User: The target is an AMP-binding enzyme C-terminal domain-containing protein.

Target sequence: MDEDGYVYIMDRKKDMIKSGGVAMWPREIEEVILRHPAVKEAAVIGIPDSEWGEGVHAIIVLKDGEMATEQEIINFCKKHMASYKKPKSIEFLKSLPVSAYGKILKRELRERYWLGRERKV

Starting minibinder sequence: GNYLTEERAEEIGHRLMARAYAEVDRRHGNPETPQVRREERAARRAVFAVYKRLLREVERQAAQ

The two are predicted to dock like this:
Amino acid sequence: MDEDGYVYIMDRKKDMIKSGGVAMWPREIEEVILRHPAVKEAAVIGIPDSEWGEGVHAIIVLKDGEMATEQEIINFCKKHMASYKKPKSIEFLKSLPVSAYGKILKRELRERYWLGRERKV
Amino acid sequence: GNYLTEERAEEIGHRLMARAYAEVDRRHGNPETPQVRREERAARRAVFAVYKRLLREVERQAAQ
């Protein structure tokens, strides 16, 4: 793995998802998803939810030649964490957007979900 | 006594939410059926109502 010498800041406050008053931390959810044998990469973000403020959205890159459905990943999450933390929705991409330094660009992942809205962190 | 903090209110919210979802799962198993989703939404609404009351108490204490 090429680590360009950059260290991800593990302060999860900026990435915290607040849903119905309950704070959820993307890293905890990502770590569970990454235990799934078909998953290569995962990024968890908050997306708008009209009732709860934010909903948990997982963006997943599958390993080459692997298959998994949204329902299979959600069911996996229910078995390996508190059920209320499971993703509301899942999106599959071929790759995650990263900076020149290898940082996953969650702002780009959020962009189409928060168009015209201000996200409070 | 002790005062209620935002952090404590969040902790209570987490515990109530986990309990509520676990009860739905206990009654129905793990499938994500429309009925399970409806019960989860109802449970979340109930927990959120309690959480809003806790936050109002935090705000009341801060105004003293």

All structures and binding outcomes here are predictions, with no measurements behind them.

With the starting binder as the template, what happens if we mutate Y to F at position 21, R to F at position 44 and F to H at position 48?

Reply: Predicted binding stays about the same. On the binder's first helix, F21 packs against the target's S83 and Y84, as the tyrosine does. On the second helix, F44 gives up arginine's hydrogen bonds to the backbone of target S19 and Y84 but lies against S19 and W52. H48 keeps touching target G20 and W52, loses G21 and adds a hydrogen bond to the G20 backbone. Gains and losses may cancel, and the template is unchanged.

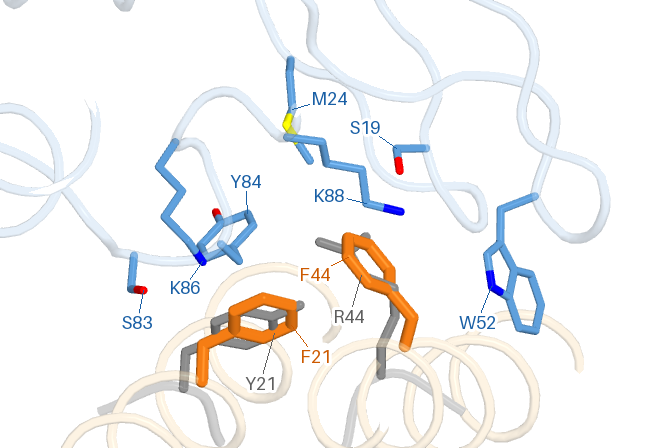
R to F at position 44 and Y to F at position 21 near target S19, W52, S83 and Y84, with old side chains gray, new ones orange and target residues blue. Here and below, any dashes link polar atoms that lie close in one sampled model; a bond that most other predictions lack is treated as absent in the text.

User: What about Y to I at position 21, with R to M at positions 44 and 45?

Reply: This design is predicted to impair binding, and it has no reliable pose. It removes the ring against target S83 and Y84, the backbone hydrogen bonds of binder R44, and the salt bridge from binder R45 to target E51. Methionine can replace neither polar interaction, but any of these losses could be responsible.

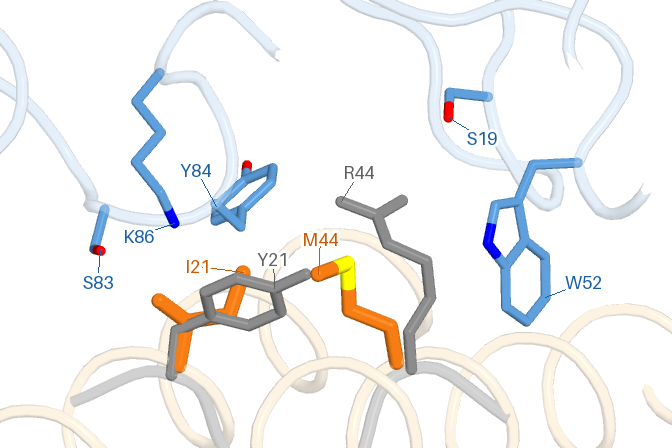
R to M at position 44 and Y to I at position 21, overlaid on the template's pose near target S19, W52, S83 and Y84.

User: And Y to S at position 21 alone?

Reply: That is predicted to impair binding, leaving the binder's placement uncertain. Serine keeps a hydroxyl but probably cannot cover target S83 and Y84 as the tyrosine ring does.

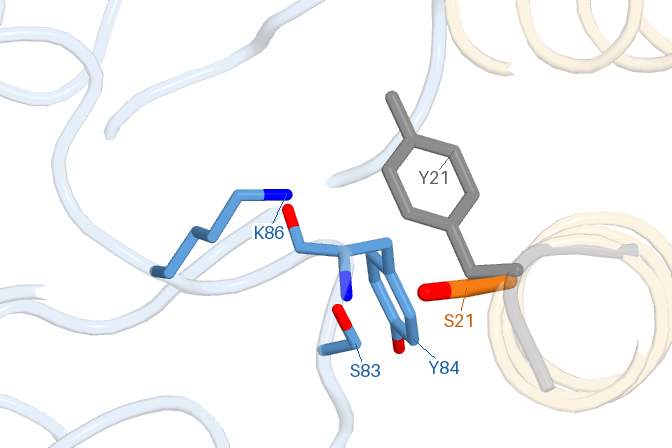
Y to S at position 21, overlaid on the template's pose beside target S83, Y84 and K86.

User: What does R to H at position 44 do?

Reply: It has little effect on predicted binding. Histidine keeps the hydrogen bond to the target's S19 backbone and the packing on W52, and trades the bond to Y84 for packing on S19. Arginine's length and charge seem dispensable here. The template stays as it is.

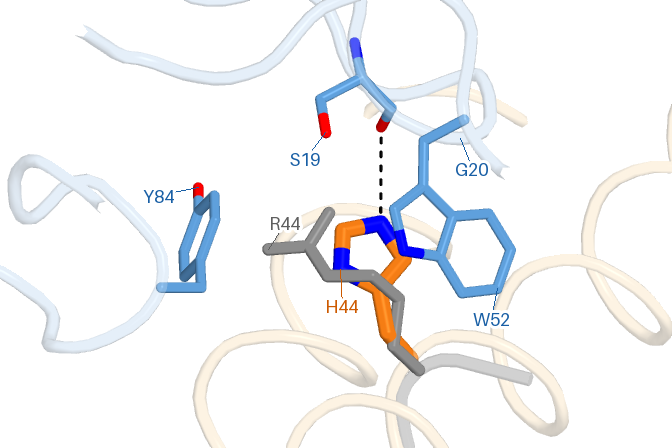
R to H at position 44, with target S19, G20, W52 and Y84.

User: Suppose we combine H to L at position 14, Y to L at position 21 and F to Y at position 48.

Reply: Together they are predicted to impair binding, and no dependable pose emerges. In the template, H14 on the first helix packs on target V22 and Y84 and hydrogen bonds to Y84 and the A23 backbone. Leucine cannot make those bonds. Position 21 also loses its ring and position 48 gains a hydroxyl, so the cause cannot be singled out.

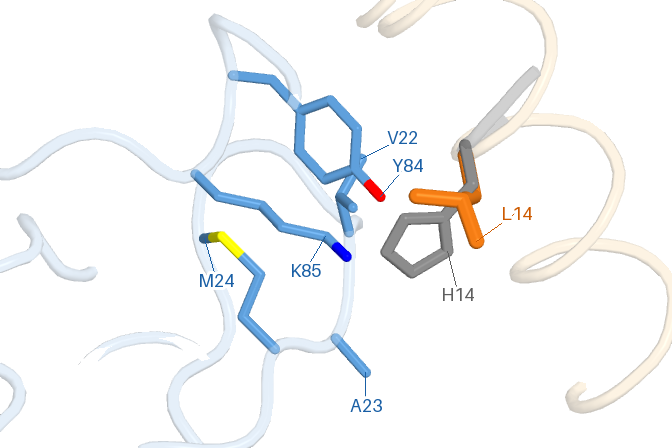
H to L at position 14, with target V22, A23 and Y84.

User: How does Y to L at position 21 fare by itself?

Reply: It too is predicted to impair binding, without a clear pose, so it could account for the previous result. Hydrophobicity alone appears insufficient against target S83 and Y84, where a flat ring probably fits better than a branched chain.

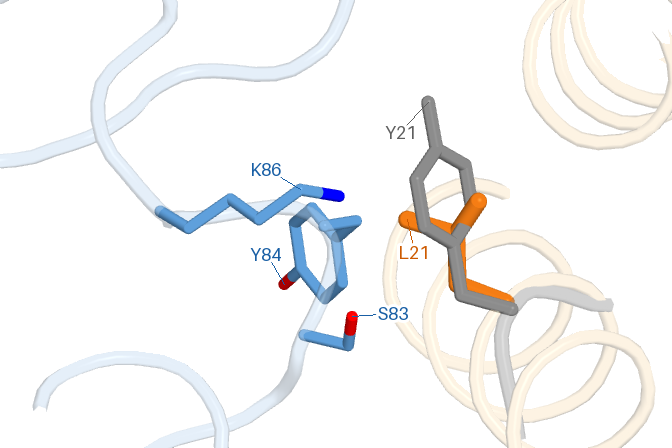
Y to L at position 21, overlaid on the template's pose beside target S83, Y84 and K86.

User: What about A to D at position 18, E to L at position 32 and R to H at position 44?

Reply: This combination is predicted to improve binding and becomes the template. In the loop between the binder's helices, E32 forms salt bridges with target K78 and K86 and touches Q71 and I74. L32 gives up the bridges and rests on I74, a natural hydrophobic partner. D18 packs on target Y84 as alanine does, H44 behaves as before, and binder R41 gains contact with target W52. Since H44 alone changes little, L32 is a plausible contributor, but its effect is not isolated.

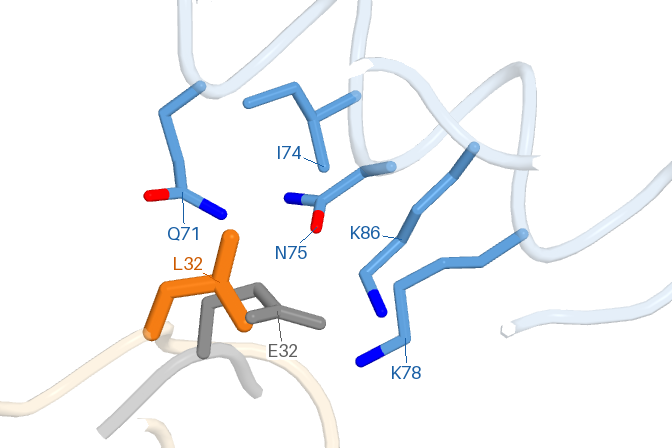
E to L at position 32, with target Q71, I74, K78 and K86.

User: Now try D to A at position 18, V to T at position 36 and F to Y at position 48.

Reply: Binding is predicted to be much the same, so the template stands. Either residue at 18 packs on target Y84, suggesting that the charge matters little. Position 36, on the second helix, makes no lasting target contact before or after. Y48 reaches target G21 as well as G20, with no evident benefit.

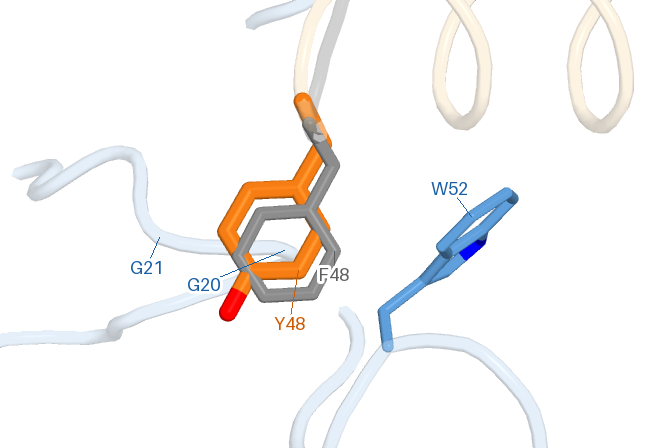
F to Y at position 48, with target G20, G21 and W52.

User: What happens with E to S at position 40?

Reply: This mutation is predicted to impair binding severely, and the binder has no trustworthy pose. E40, on the second helix, forms a salt bridge with target K86, which short, neutral serine cannot keep. That pairing looks like an anchor, perhaps especially now that position 32 offers K86 no acid.

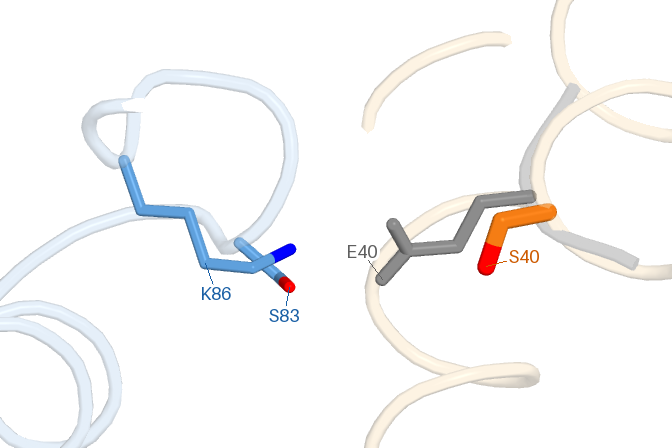
E to S at position 40, overlaid on the template's pose near target S83 and K86.

User: And F to W at position 48?

Reply: Predicted binding hardly moves, and the template keeps F48. The larger ring extends the packing from target G20 to G21. Glycines leave their backbone exposed, which may explain why this loop accepts rings of several sizes.

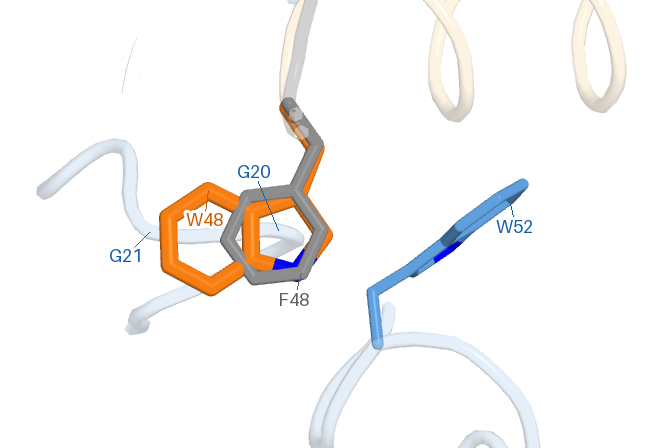
F to W at position 48, with target G20, G21 and W52.

User: What does Y to F at position 21 do on its own?

Reply: It is predicted to improve binding greatly, giving a new template. Both rings pack on target S83 and Y84, so the contacts do not explain the gain. Removing the hydroxyl may spare the cost of partly burying a polar group. The first design includes this mutation without a gain, so its value may depend on the rest of the binder.

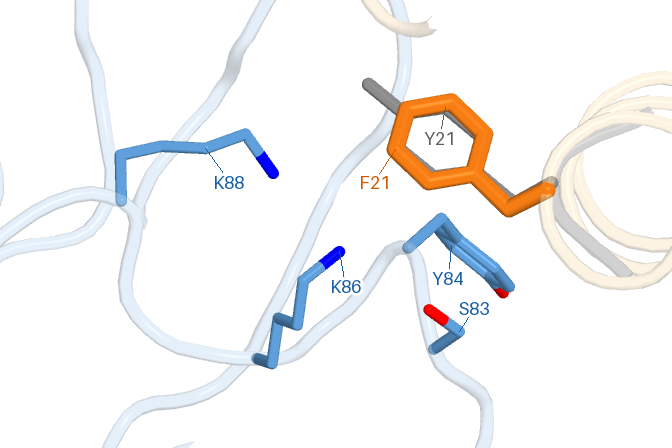
Y to F at position 21, with target S83, Y84, K86 and K88.

User: How about G to Q at position 13?

Reply: The mutation is predicted to improve binding and is carried into the template. Glycine at this spot on the first helix has no stable target contact, whereas glutamine hydrogen bonds to the backbone of target G20 and packs on V22. Binder H14 loses its contacts with V22 and A23, but the exchange appears worthwhile. Replacing glycine may also steady the helix.

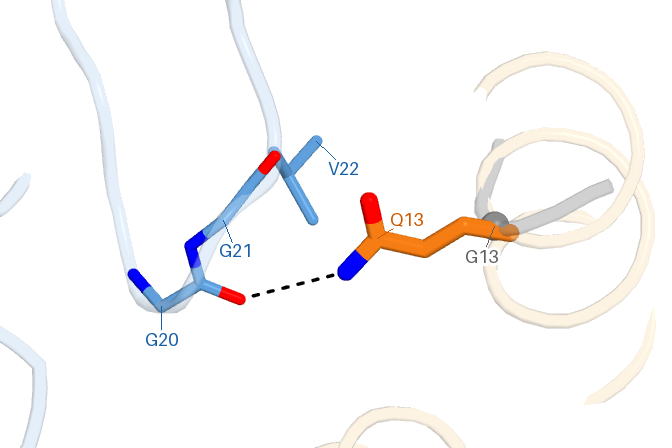
G to Q at position 13, with target G20, G21 and V22.

User: What if we change N to D at position 30?

Reply: No real change in binding is predicted, and the template keeps N30. This loop residue only grazes target Q71. Aspartate also brushes N75 and K78, but forms no salt bridge with the lysine.

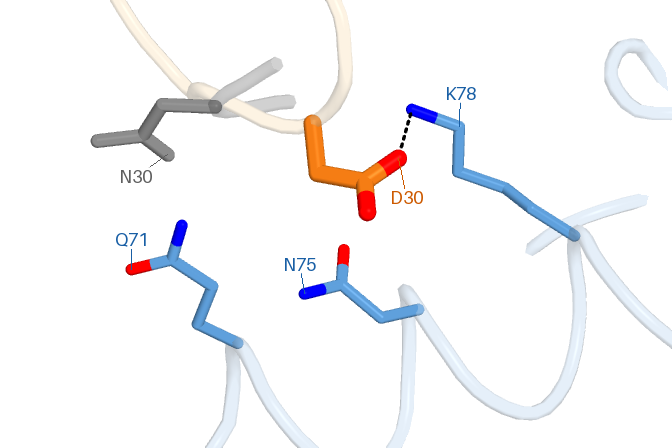
N to D at position 30, with target Q71, N75 and K78.

User: And F to Y at position 21, N to D at position 30 and P to E at position 34 together?

Reply: Predicted binding is roughly level with the template, which is retained. Y21 still packs on target S83 and Y84, while D30 packs on target N75 and hydrogen bonds to K78 through its backbone. Position 34, on the second helix, stays clear of the target, and binder R41 loses its salt bridges to target D49 and E51. Restoring tyrosine might be expected to cost more. The other mutations may compensate, but the contacts do not settle this.

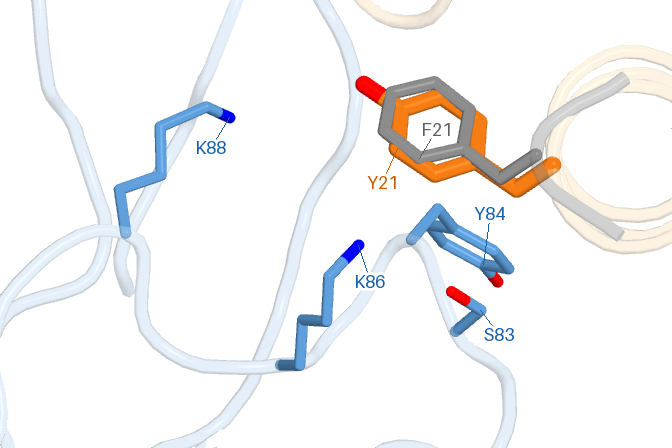
F to Y at position 21, with target S83, Y84, K86 and K88.

User: What about F to G at position 21?

Reply: Glycine is predicted to impair binding sharply, leaving no reliable pose. It removes the whole side chain lying against target S83 and Y84, and may loosen the helix too.

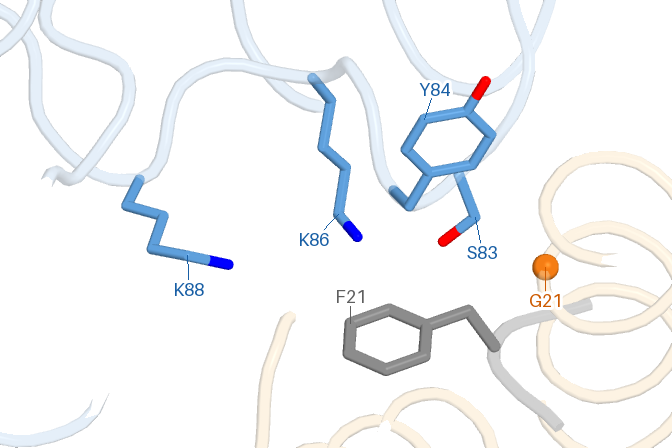
F to G at position 21, with target S83, Y84, K86 and K88.

User: Suppose we mutate L to G at position 32, R to Y at position 37 and E to A at position 40.

Reply: That set is predicted to impair binding greatly, with the pose left uncertain. It removes the leucine packed on target E70 and I74, the arginine that hydrogen bonds to the target's K88 backbone, and the salt bridge to target K86. Given the result for serine at 40, losing that bridge could be enough, so little can be concluded about the other mutations.

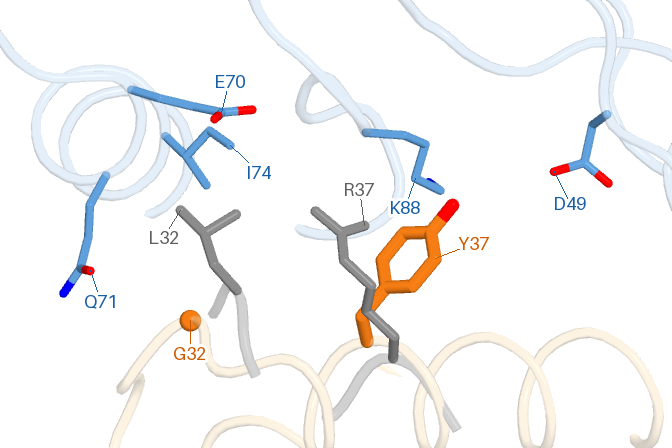
R to Y at position 37 and L to G at position 32, overlaid on the template's pose near target E70, I74 and K88.

User: What comes of D to Q at position 18, G to A at position 29 and R to E at position 41?

Reply: Binding is predicted to remain about the same, and the template is kept. Q18 packs on target A82 as well as Y84, while loop position 29 swaps a glancing contact with target K78 for one with N75. On the second helix, E41 loses arginine's salt bridges to target D49 and E51 and sits near the like charge of E51. It also gains a salt bridge to target K88 and a hydrogen bond to W52, which may offset those costs.

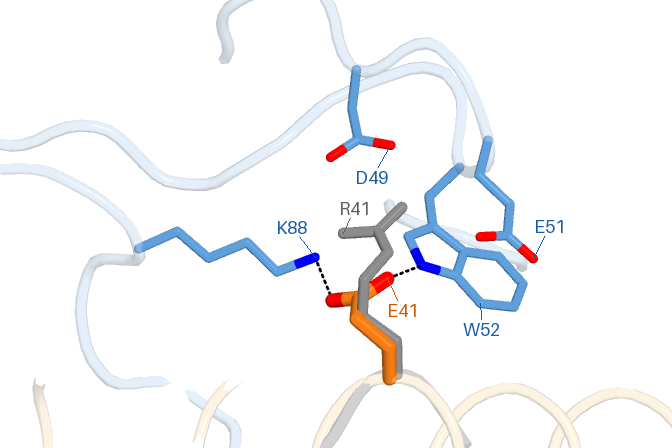
R to E at position 41, with target D49, E51, W52 and K88.

User: Which design is best overall?

Reply: The current template, which carries Q13, D18, F21, L32 and H44. It has a confidently modelled interface and is predicted to bind far better than the starting binder.

Final sequence: GNYLTEERAEEIQHRLMDRAFAEVDRRHGNPLTPQVRREERAAHRAVFAVYKRLLREVERQAAQ

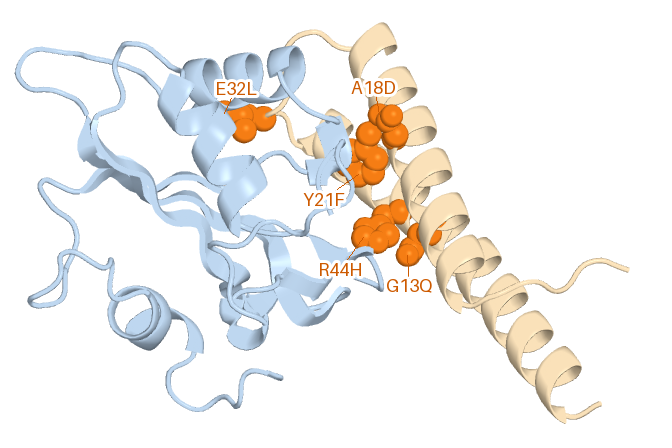
The final complex, with the target pale blue, the binder pale orange and side chains that differ from the start as orange spheres.

User: What does this target want from a binder?

Reply: The predictions most clearly favor an aromatic ring at binder position 21 against target S83 and Y84, preferably phenylalanine, and glutamate at 40 to pair with target K86. They also favor glutamine at 13, reaching the target's G20 backbone and V22. Leucine at 32 against target I74 looks suitable, though its gain comes with other mutations.

In the modelled interface, binder H14 and M17 also pack on target Y84, while binder D25 and R45 pair with target K78 and E51, and binder R37 reaches the K88 backbone. None of these is tested alone. There is more freedom at 44, where histidine or arginine can hydrogen bond to target S19 and pack on W52, and at 48, where several rings fit against target G20. Positions 18, 30 and 41 also seem tolerant. The predictions argue most against small or aliphatic residues at 21 and against losing the acid at 40.